# Variants of an antibody Fv against a probable Fe(2+)-trafficking protein

The target was the probable Fe(2+)-trafficking protein of Buchnera aphidicola subsp. Acyrthosiphon pisum.

Target sequence (residues cited without a prefix): MNRIIFCTFFKKKSEGQDFQSYPGKLGKKIYDQISKKAWEKWIEKQTILINEENLNMFNLEHRKKIEKYMKLFLFKK

Starting Fv (heavy chain H: and light chain L:, each numbered sequentially): VH: EVQLVQSGAEVKKPGSSVKVSCKASGGLFSWQPMSWVRQAPGQGLEWMGVILPAFDLTNYAQKFQGRVTITADESTSTAYMELSSLRSEDTAVYYCARGYFPSDYFFSWGQGTLVTVSS VL: NFMLTQPHSVSESPGKTVTISCTRSSGSIGDNDVQWYQQRPGSAPTTVIYENDKRASGVPDRFSGSIDSSSNSASLTISGLKTEDEADYYCQSHDNSNEEQVFGGGTKLTVL

Folding the sequences together gives this model.
């Protein structure tokens, strides 16, 4: 049975994700408010950002930067 | 909460390899980094490396570069650490430790796996 | 590349307060957060303090962490010492130069 949520990114009812994949309170918020398709768009954008900014995912500052971009992409707007 | 269960103790000869497993409970495997940390008898903690399953990326401590391989199987939520060319000084308890992306702390530790290297 | 230096051992009586130091050899202690782990004999480590001064879930408020930039060190302070606090304590921080995790050498706390 597909879970339908109000997707904050698309501003409409959309199919939710199957489970919480990102940890913590932010991960819960994403699970509750971000549709499966919106999450897929973030993953695509994340790849672009990592390549364009030459980010190192083992660097803690760069990981925090990606999380900040994720919040802006998914929830700002 | 999150539990990490490691494979059992091993006795190995010098020059051989060992592969230790660490099974995670819960559904958050991909976005939680998994590190391996060892502790020789009577000694301190020593970080060996990390895998970021969400990115399929590994980083190894320089001391272990070329001898350690860390892998993950998302379908079983299990990480593996393989150490090759074993020497007597590799006798230690090997721990898996789990963190959050984008953090640098470990919130959960496995029970440890004793690897004894003796002739 | 830096090292984290801890006293080898500290001891104090039940009910008293102890402070365990963690001094960074190069660069600033403030460059990355400091964590503290407790390891009782025969057991795996458990997290006590993360992000310099935050207590992990289930950790009593008599455990506290702090940073002192003037001495380039972090400290774990345990007040109201109990015999169950007898353990090894390790500090840890991230090294930006190689993206490795660095542990201090460990401190054996004895409660007598």
């Amino acid at each position: 049975m597909n879970r339908i949520i109000f997707c904050t990114f698309f501003k409409k009812k959309s199919e939710g994700q199957d489970f919480q994949s990102y940890p913590g309170k932010l991960g819960k918020k994403i699970y509750d408010q971000i549709s499966k398709k919106a999450w897929e768009k973030w993953i695509e954008k994340q790849t672009i950002l990592i390549n364009e900014e030459n980010l190192n995912m083992f660097n803690l500052e760069h990981r925090k930067k990606i999380e900040k971009y994720m919040k802006l992409f998914l929830f700002k707007k | 909460e999150v539990q990490l269960v490691q494979s059992g103790a091993e006795v190995k000869k010098p020059g051989s390899s060992v592969k230790v497993s660490c099974k995670a409970s819960g559904g958050l495997f991909s976005w939680q980094p998994m590190s391996w940390v060892r502790q020789a008898p009577g000694q301190g903690l020593e970080w060996m490396g990390v895998i970021l399953p969400a990115f399929d990326l590994t980083n190894y401590a320089q001391k272990f570069q070329g001898r350690v391989t860390i892998t993950a199987d998302e379908s079983t939520s299990t990480a593996y650490m393989e150490l090759s060319s074993l020497r007597s000084e590799d006798t230690a308890v090997y721990y898996c430790a789990r963190g959050y992306f984008p953090s640098d702390y470990f919130f959960s530790w496995g029970q440890g796996t004793l690897v004894t290297v003796s002739s | 590349n830096f090292m984290l230096t801890q006293p080898h051992s500290v001891s104090e009586s039940p009910g008293k307060t102890v402070t365990i130091s963690c001094t960074r050899s190069s660069g600033s202690i403030g460059d990355n957060d400091v964590q503290w782990y407790q390891q009782r004999p025969g057991s795996a480590p458990t997290t006590v303090i993360y992000e310099n001064d935050k207590r992990a879930s289930g950790v009593p408020d008599r455990f506290s962490g702090s940073i002192d930039s003037s001495s380039n060190s972090a400290s774990l302070t345990i007040s109201g010492l109990k015999t169950e606090d007898e353990a090894d304590y390790y500090c840890q921080s991230h090294d930006n130069s190689n993206e490795e995790q660095v542990f201090g050498g460990g401190t054996k706390l004895t409660v007598l």

Every structure and every effect on binding described here came from computation, not from an experiment.

## L:E99G

In the starting design, the first baseline, L:Glu99 of CDR-L3 lay against Phe58 and Asn59 and hydrogen-bonded to the latter. Changing it to glycine left the ranking about the same, and the baseline stayed. Glycine only grazed Phe58, while the heavy chain picked up contacts with Ile43, Gln46 and Arg63. Either the glutamate contributed little, or those adjustments made up for it.

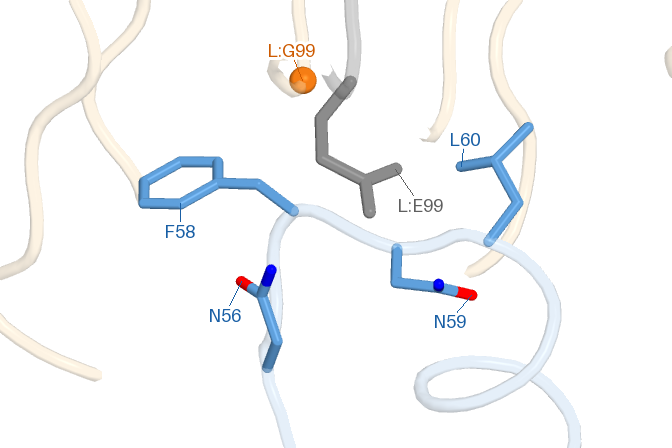
L:E99G beside Asn56, Phe58, Asn59 and Leu60, with the old side chain gray, the new one orange and target residues blue. Only one of the repeated predictions is pictured each time, with dashes for its possible hydrogen bonds; the text counts only contacts that most of the models share.

## H:P102L

H:Pro102 in CDR-H3, which rested on the helical residues Arg63 and Glu67, became leucine. Predicted binding was far stronger, and this variant became the baseline. Leucine kept those neighbors and added Lys64. Arg63 also gained a hydrogen bond to the H:Phe101 backbone and a salt bridge with H:Asp104. Replacing the rigid proline probably let the loop settle around the arginine while covering more of the helix.

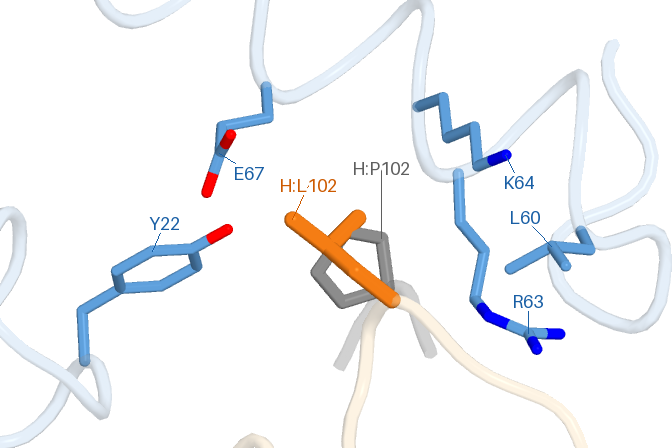
H:P102L with Tyr22, Leu60, Arg63, Lys64 and Glu67.

## H:Y105H

Histidine replaced H:Tyr105, a CDR-H3 residue with no persistent target contact. The variant ranked level with the baseline and was not kept. Histidine did not engage the target either, so the choice of ring seemed unimportant in this pose.

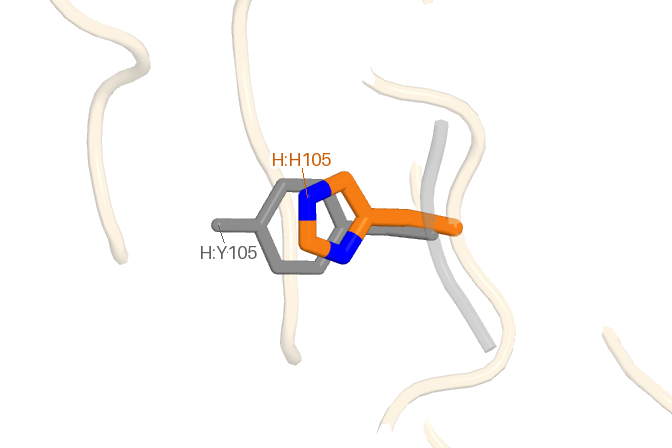
H:Y105H, with no target residue near enough to draw.

## H:W31Y

H:Trp31 in CDR-H1 spread across Ser21, Tyr22, Pro23, Trp39 and Met70. With tyrosine there, the design was less likely to bind, by the model. Tyrosine hydrogen-bonded to Gln46 but gave up Ser21 and Pro23, and H:Leu102 lost Glu67. In this pose, the broad indole was apparently worth more than the new polar contact.

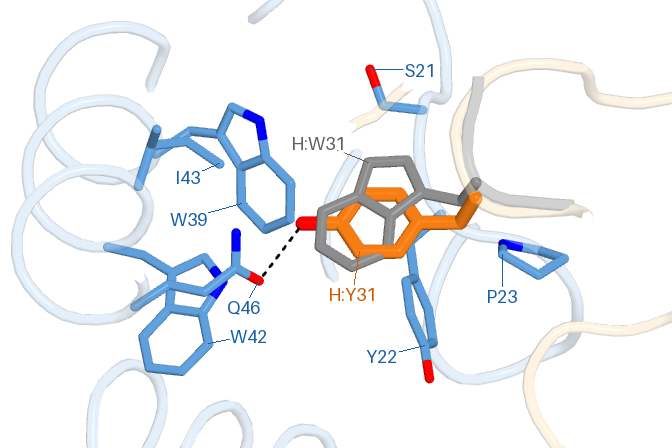
H:W31Y among Ser21, Tyr22, Pro23, Trp39 and Gln46.

## H:L28S and H:W31Y

The same tyrosine change was paired with serine in place of H:Leu28, which touched Gln20 and Pro23 from CDR-H1. The pair ranked lower. Serine reached only Pro23, while H:Tyr31 met Tyr22 and Trp39 and again bonded to Gln46. Thinner packing was a plausible cause, but tyrosine had been unfavorable alone, so the serine's share was unclear.

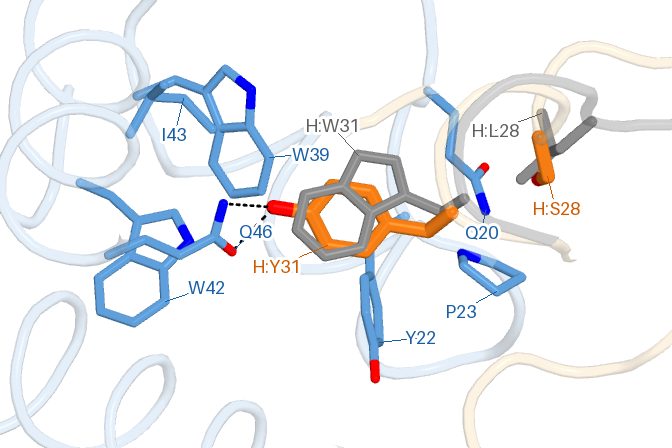
H:L28S and H:W31Y with Gln20, Tyr22, Pro23, Trp39 and Gln46.

## L:N96L

L:Asn96 in CDR-L3 only brushed Asn59 and was changed to leucine. Predicted binding weakened. Leucine made the same marginal contact. Elsewhere, L:Glu99 gained a hydrogen bond to Asn56, H:Trp31 left Ser21, and the H:Ser103 backbone lost its hydrogen bond to Arg63. The cost may have been indirect, since the local contact did not explain it.

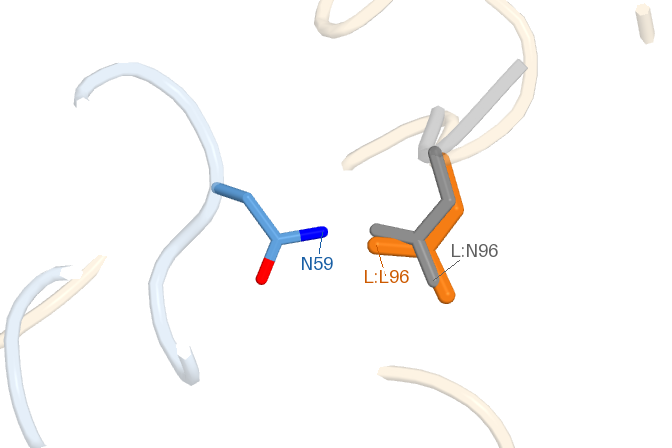
L:N96L next to Asn59.

## H:W31Y and L:D31S

Tyrosine again replaced H:Trp31 on the patch around Tyr22 and Trp39, and serine replaced L:Asp31, a CDR-L1 residue without a stable target contact. This variant ranked slightly lower. Tyrosine showed its familiar reduced packing and Gln46 hydrogen bond, and the serine stayed off the target. Nothing in the contacts explained why the penalty was milder than with tyrosine alone.

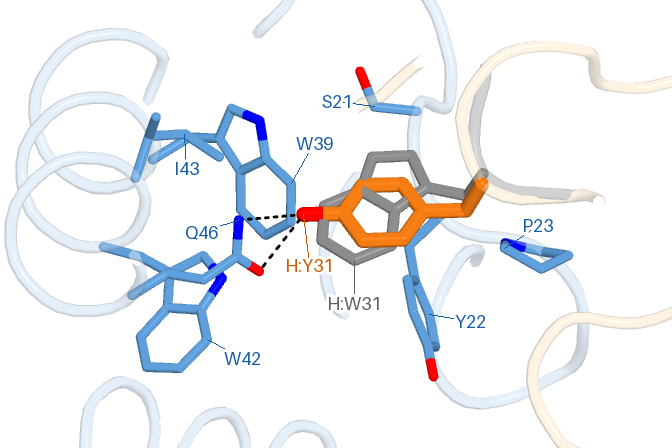
H:W31Y with Ser21, Tyr22, Pro23, Trp39 and Gln46.

## H:L28K and H:W31Y

Here H:Leu28, beside Gln20 and Pro23, became lysine, along with the tyrosine change at H:Trp31. By the model, the variant was less likely to bind, and the baseline held. Lysine preserved the leucine's contacts, presumably through its aliphatic stem, but tyrosine packed only against Tyr22 while bonding to Gln46. Loss of the indole again seemed a sufficient explanation, although the lysine was not tested alone.

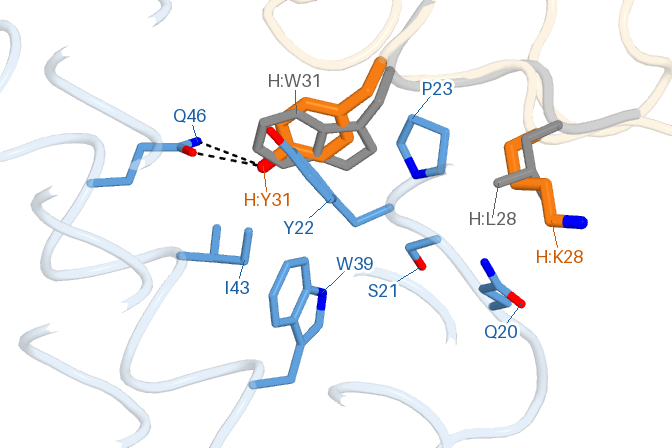
H:L28K and H:W31Y near Gln20, Tyr22, Pro23, Trp39 and Gln46.

## H:D104I

H:Asp104 in CDR-H3 leaned on Leu60 and formed the salt bridge with Arg63. Changing it to isoleucine made predicted binding far weaker. The variant could not be placed reliably on the target, so its contacts could not be read. A hydrocarbon side chain cannot pair with arginine's charge, and the result suggested that this pairing anchored the loop.

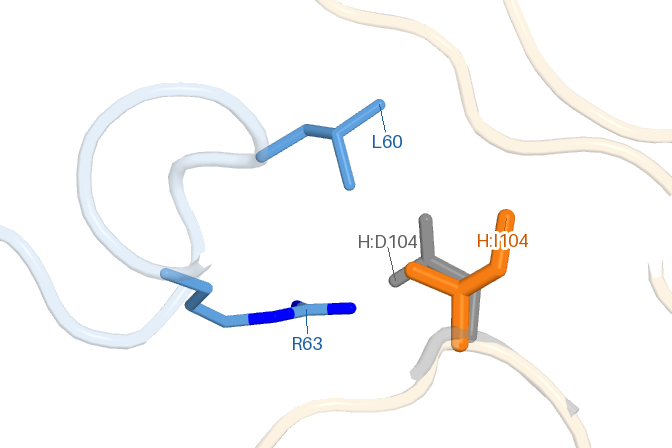
H:D104I with Leu60 and Arg63, the old binder laid onto the new pose.

## H:L52P and L:E99A

Proline replaced H:Leu52, which sat against Met57 and Phe58 in CDR-H2, and alanine replaced L:Glu99, then touching Asn56, Phe58 and Asn59. The variant ranked far below the baseline. Proline kept the leucine's partners and alanine scarcely reached Phe58, but the Fv shifted, with CDR-H1 losing contacts along Ser21 to Pro23. Because glycine had been tolerated at L:99, a proline-induced distortion of CDR-H2 was the likelier cause, though neither change was isolated.

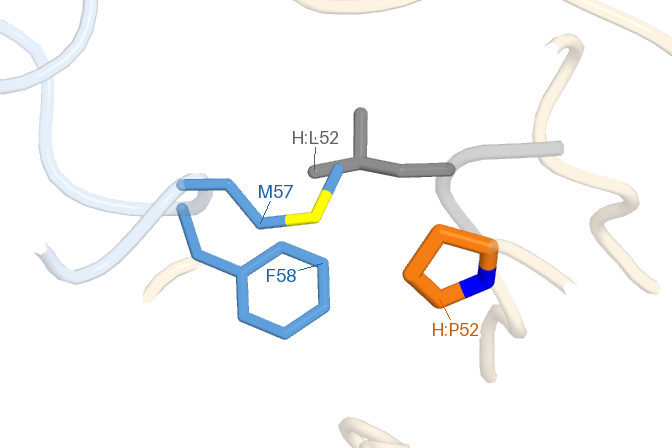
H:L52P against Met57 and Phe58.

## H:L57A and L:K54E

H:Leu57 of CDR-H2, also in contact with Met57 and Phe58, became alanine, while L:Lys54 of CDR-L2, which had no lasting target contact, became glutamate. The pair ranked slightly higher and was carried forward.

Alanine retained Phe58, and the glutamate just reached Lys25. The pose also moved: H:Trp31 left Ser21 and Tyr22 for the helical residues Ile43 and Ile50, and H:Phe55 gained Thr47. A smaller side chain may have allowed this reseating, or the reversed charge may have suited Lys25, but the effects could not be separated.

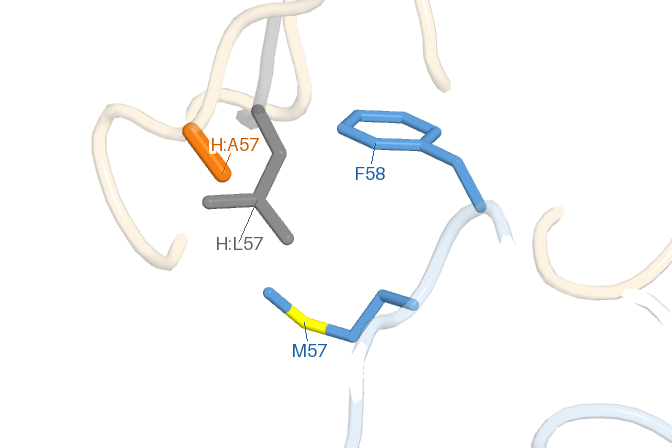
H:L57A beside Met57 and Phe58.

## H:W31Y and H:F101L

In the new baseline, H:Trp31 lay on Ile43 and Ile50, and H:Phe101 of CDR-H3 on Gln46, Ile50 and Met57. They became tyrosine and leucine, respectively. Predicted binding was slightly stronger, and both changes entered the baseline.

Tyrosine held Ile43, leucine held Gln46 and Met57, and H:Leu52 gained Phe58. Position H:31 now faced a different surface, which may explain why a previously unfavorable change was acceptable. Alternatively, the leucine may have outweighed a continuing cost.

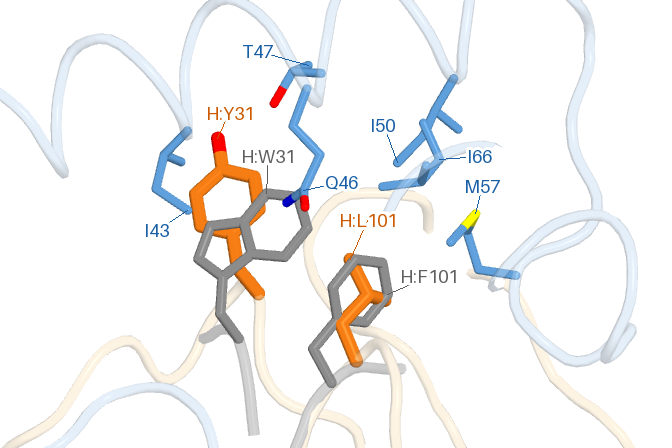
H:W31Y and H:F101L with Ile43, Gln46, Ile50 and Met57.

## H:A57V

H:Ala57, touching Phe58, was enlarged to valine. The design was about as likely to bind as before, by the model, so alanine stayed. Valine met the same ring, and its extra methyl groups apparently found nothing more to cover.

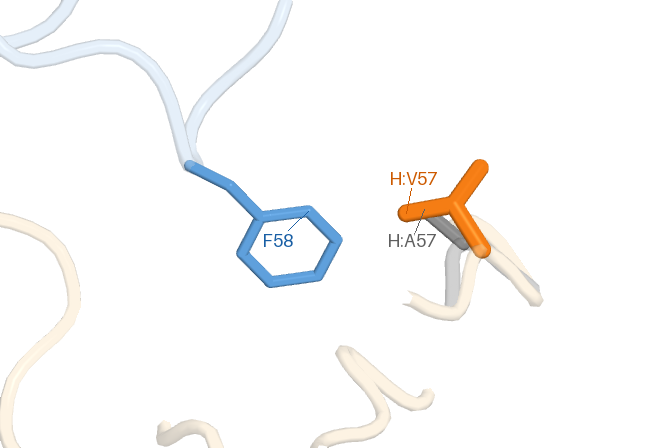
H:A57V next to Phe58.

## H:A54V and H:Y100F

Valine replaced H:Ala54, a CDR-H2 residue with no regular target partner, and phenylalanine replaced H:Tyr100 of CDR-H3, which lay along Ser21, Tyr22 and Pro23. The ranking hardly moved, and neither change was kept. Valine stayed off the target, phenylalanine covered the same stretch, and L:His94 gained a hydrogen bond to Arg63. The ring at H:100 seemed to pack adequately without its hydroxyl.

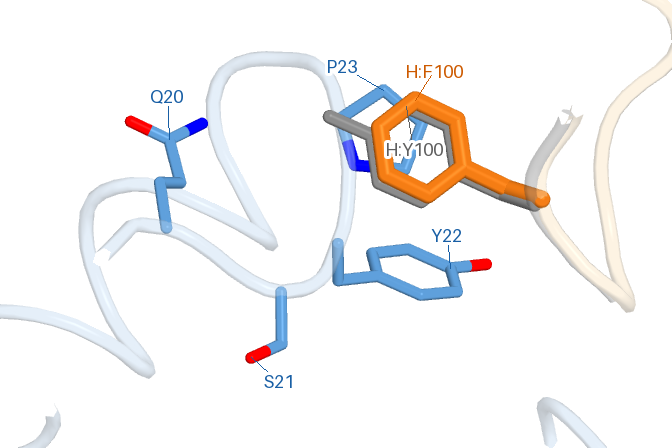
H:Y100F along Gln20, Ser21, Tyr22 and Pro23.

## L:N32D and L:H94Y

L:Asn32 in CDR-L1, at the edge of Leu60, became aspartate, and L:His94 in CDR-L3, in light contact with Phe58 and Arg63, became tyrosine. Predicted binding was slightly weaker.

Aspartate remained peripheral, while tyrosine pressed against Arg63 and hydrogen-bonded to the Phe58 backbone. L:Asn96 also bonded to the Leu60 backbone, but L:Glu99 lost Asn59 and H:Leu52 lost Met57. The larger ring may have displaced its neighbors, or the added charge may have been unfavorable beside a leucine.

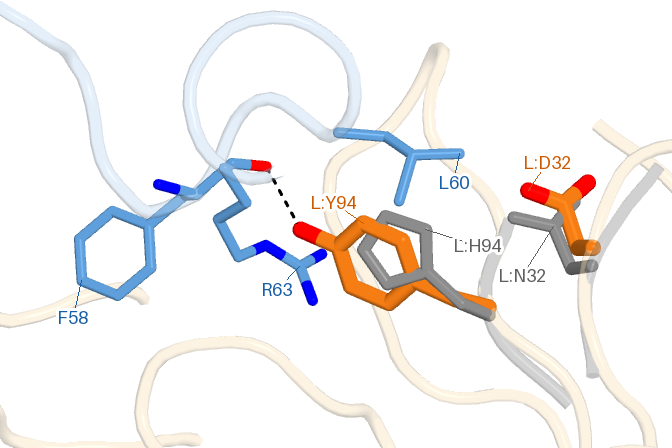
L:N32D and L:H94Y with Phe58, Leu60 and Arg63.

## H:Y100F and L:N32S

Phenylalanine again replaced H:Tyr100 on the Ser21 to Pro23 loop, this time with serine for L:Asn32 near Leu60. The variant ranked about the same, leaving the baseline in place. Each new residue kept its predecessor's contacts. Among other adjustments, L:Glu54 formed a salt bridge with Lys25 and L:Glu99 lost its hydrogen bond to Asn59, so gains and losses may have canceled.

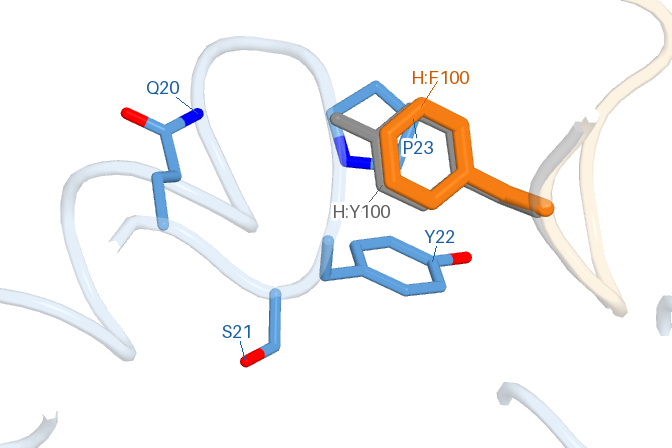
H:Y100F facing Gln20, Ser21, Tyr22 and Pro23.

## H:L101I

H:Leu101, against Gln46 and Met57, was changed to its isomer isoleucine. By the model, this variant was slightly more likely to bind, and it was kept. The partners were unchanged and so did not explain the gain. Branching nearer the backbone may have improved the fit or steadied the loop.

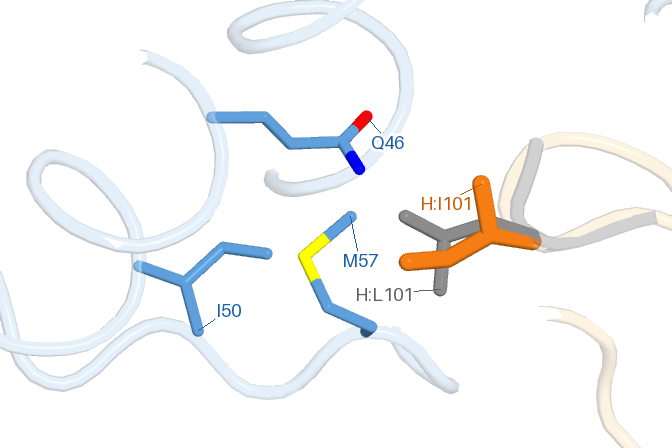
H:L101I with Gln46, Ile50 and Met57.

## The design with H:W31Y, H:L57A, H:F101I, H:P102L and L:K54E

The best design carried these five changes and ranked far above the start, with a confidently predicted interface. H:P102L gave the only large improvement, and the later steps were slight.

Its sequence: VH: EVQLVQSGAEVKKPGSSVKVSCKASGGLFSYQPMSWVRQAPGQGLEWMGVILPAFDATNYAQKFQGRVTITADESTSTAYMELSSLRSEDTAVYYCARGYILSDYFFSWGQGTLVTVSS VL: NFMLTQPHSVSESPGKTVTISCTRSSGSIGDNDVQWYQQRPGSAPTTVIYENDERASGVPDRFSGSIDSSSNSASLTISGLKTEDEADYYCQSHDNSNEEQVFGGGTKLTVL

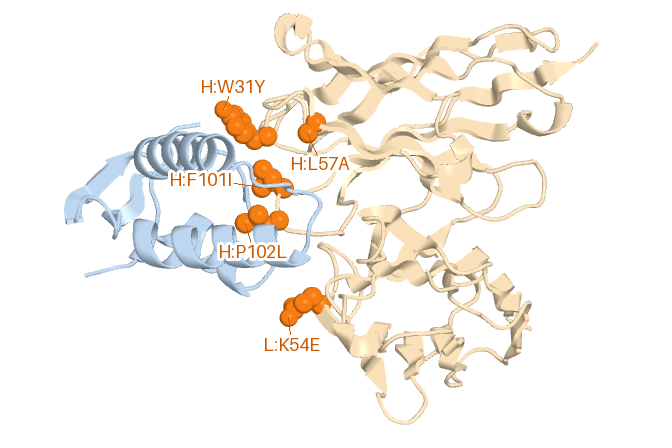
The whole final complex, with the target pale blue, the binder pale orange and side chains that differ from the start as orange spheres.

## What the target wanted from a binder

The predictions most clearly favored a CDR-H3 organized around Arg63. That meant leucine at H:102, covering Tyr22, Arg63, Ile66 and Glu67, a backbone hydrogen bond from H:Ser103, and aspartate at H:104 for the salt bridge. At H:101, a branched aliphatic residue suited Gln46 and Met57, with isoleucine slightly ahead of leucine.

The favored design also surrounded Met57 and Phe58 with largely nonpolar packing. H:Leu52 touched each, and H:Val50, H:Asn59 and a small residue at H:57, alanine or valine, lined Phe58. H:Tyr31 and H:Phe55 covered the helix from Ile43 to Ile50, while either tyrosine or phenylalanine at H:100 served along Ser21 to Pro23. The light chain added hydrogen bonds from L:Tyr50 and L:His94 to the backbones of Gly24 and Phe58. Its bond from L:Glu99 to Asn59 appeared dispensable.

The predictions argued most strongly against isoleucine in place of H:Asp104, proline at H:102, and the H:L52P and L:E99A pair. They also disfavored leucine at L:96 and, slightly, the L:N32D and L:H94Y pair. The preference at H:31 depended on context: tryptophan was favored while it faced Tyr22 and Trp39, and tyrosine was accepted only after the pose moved, alongside H:F101L. An added hydrogen bond did not reliably raise the ranking when existing packing was lost with it.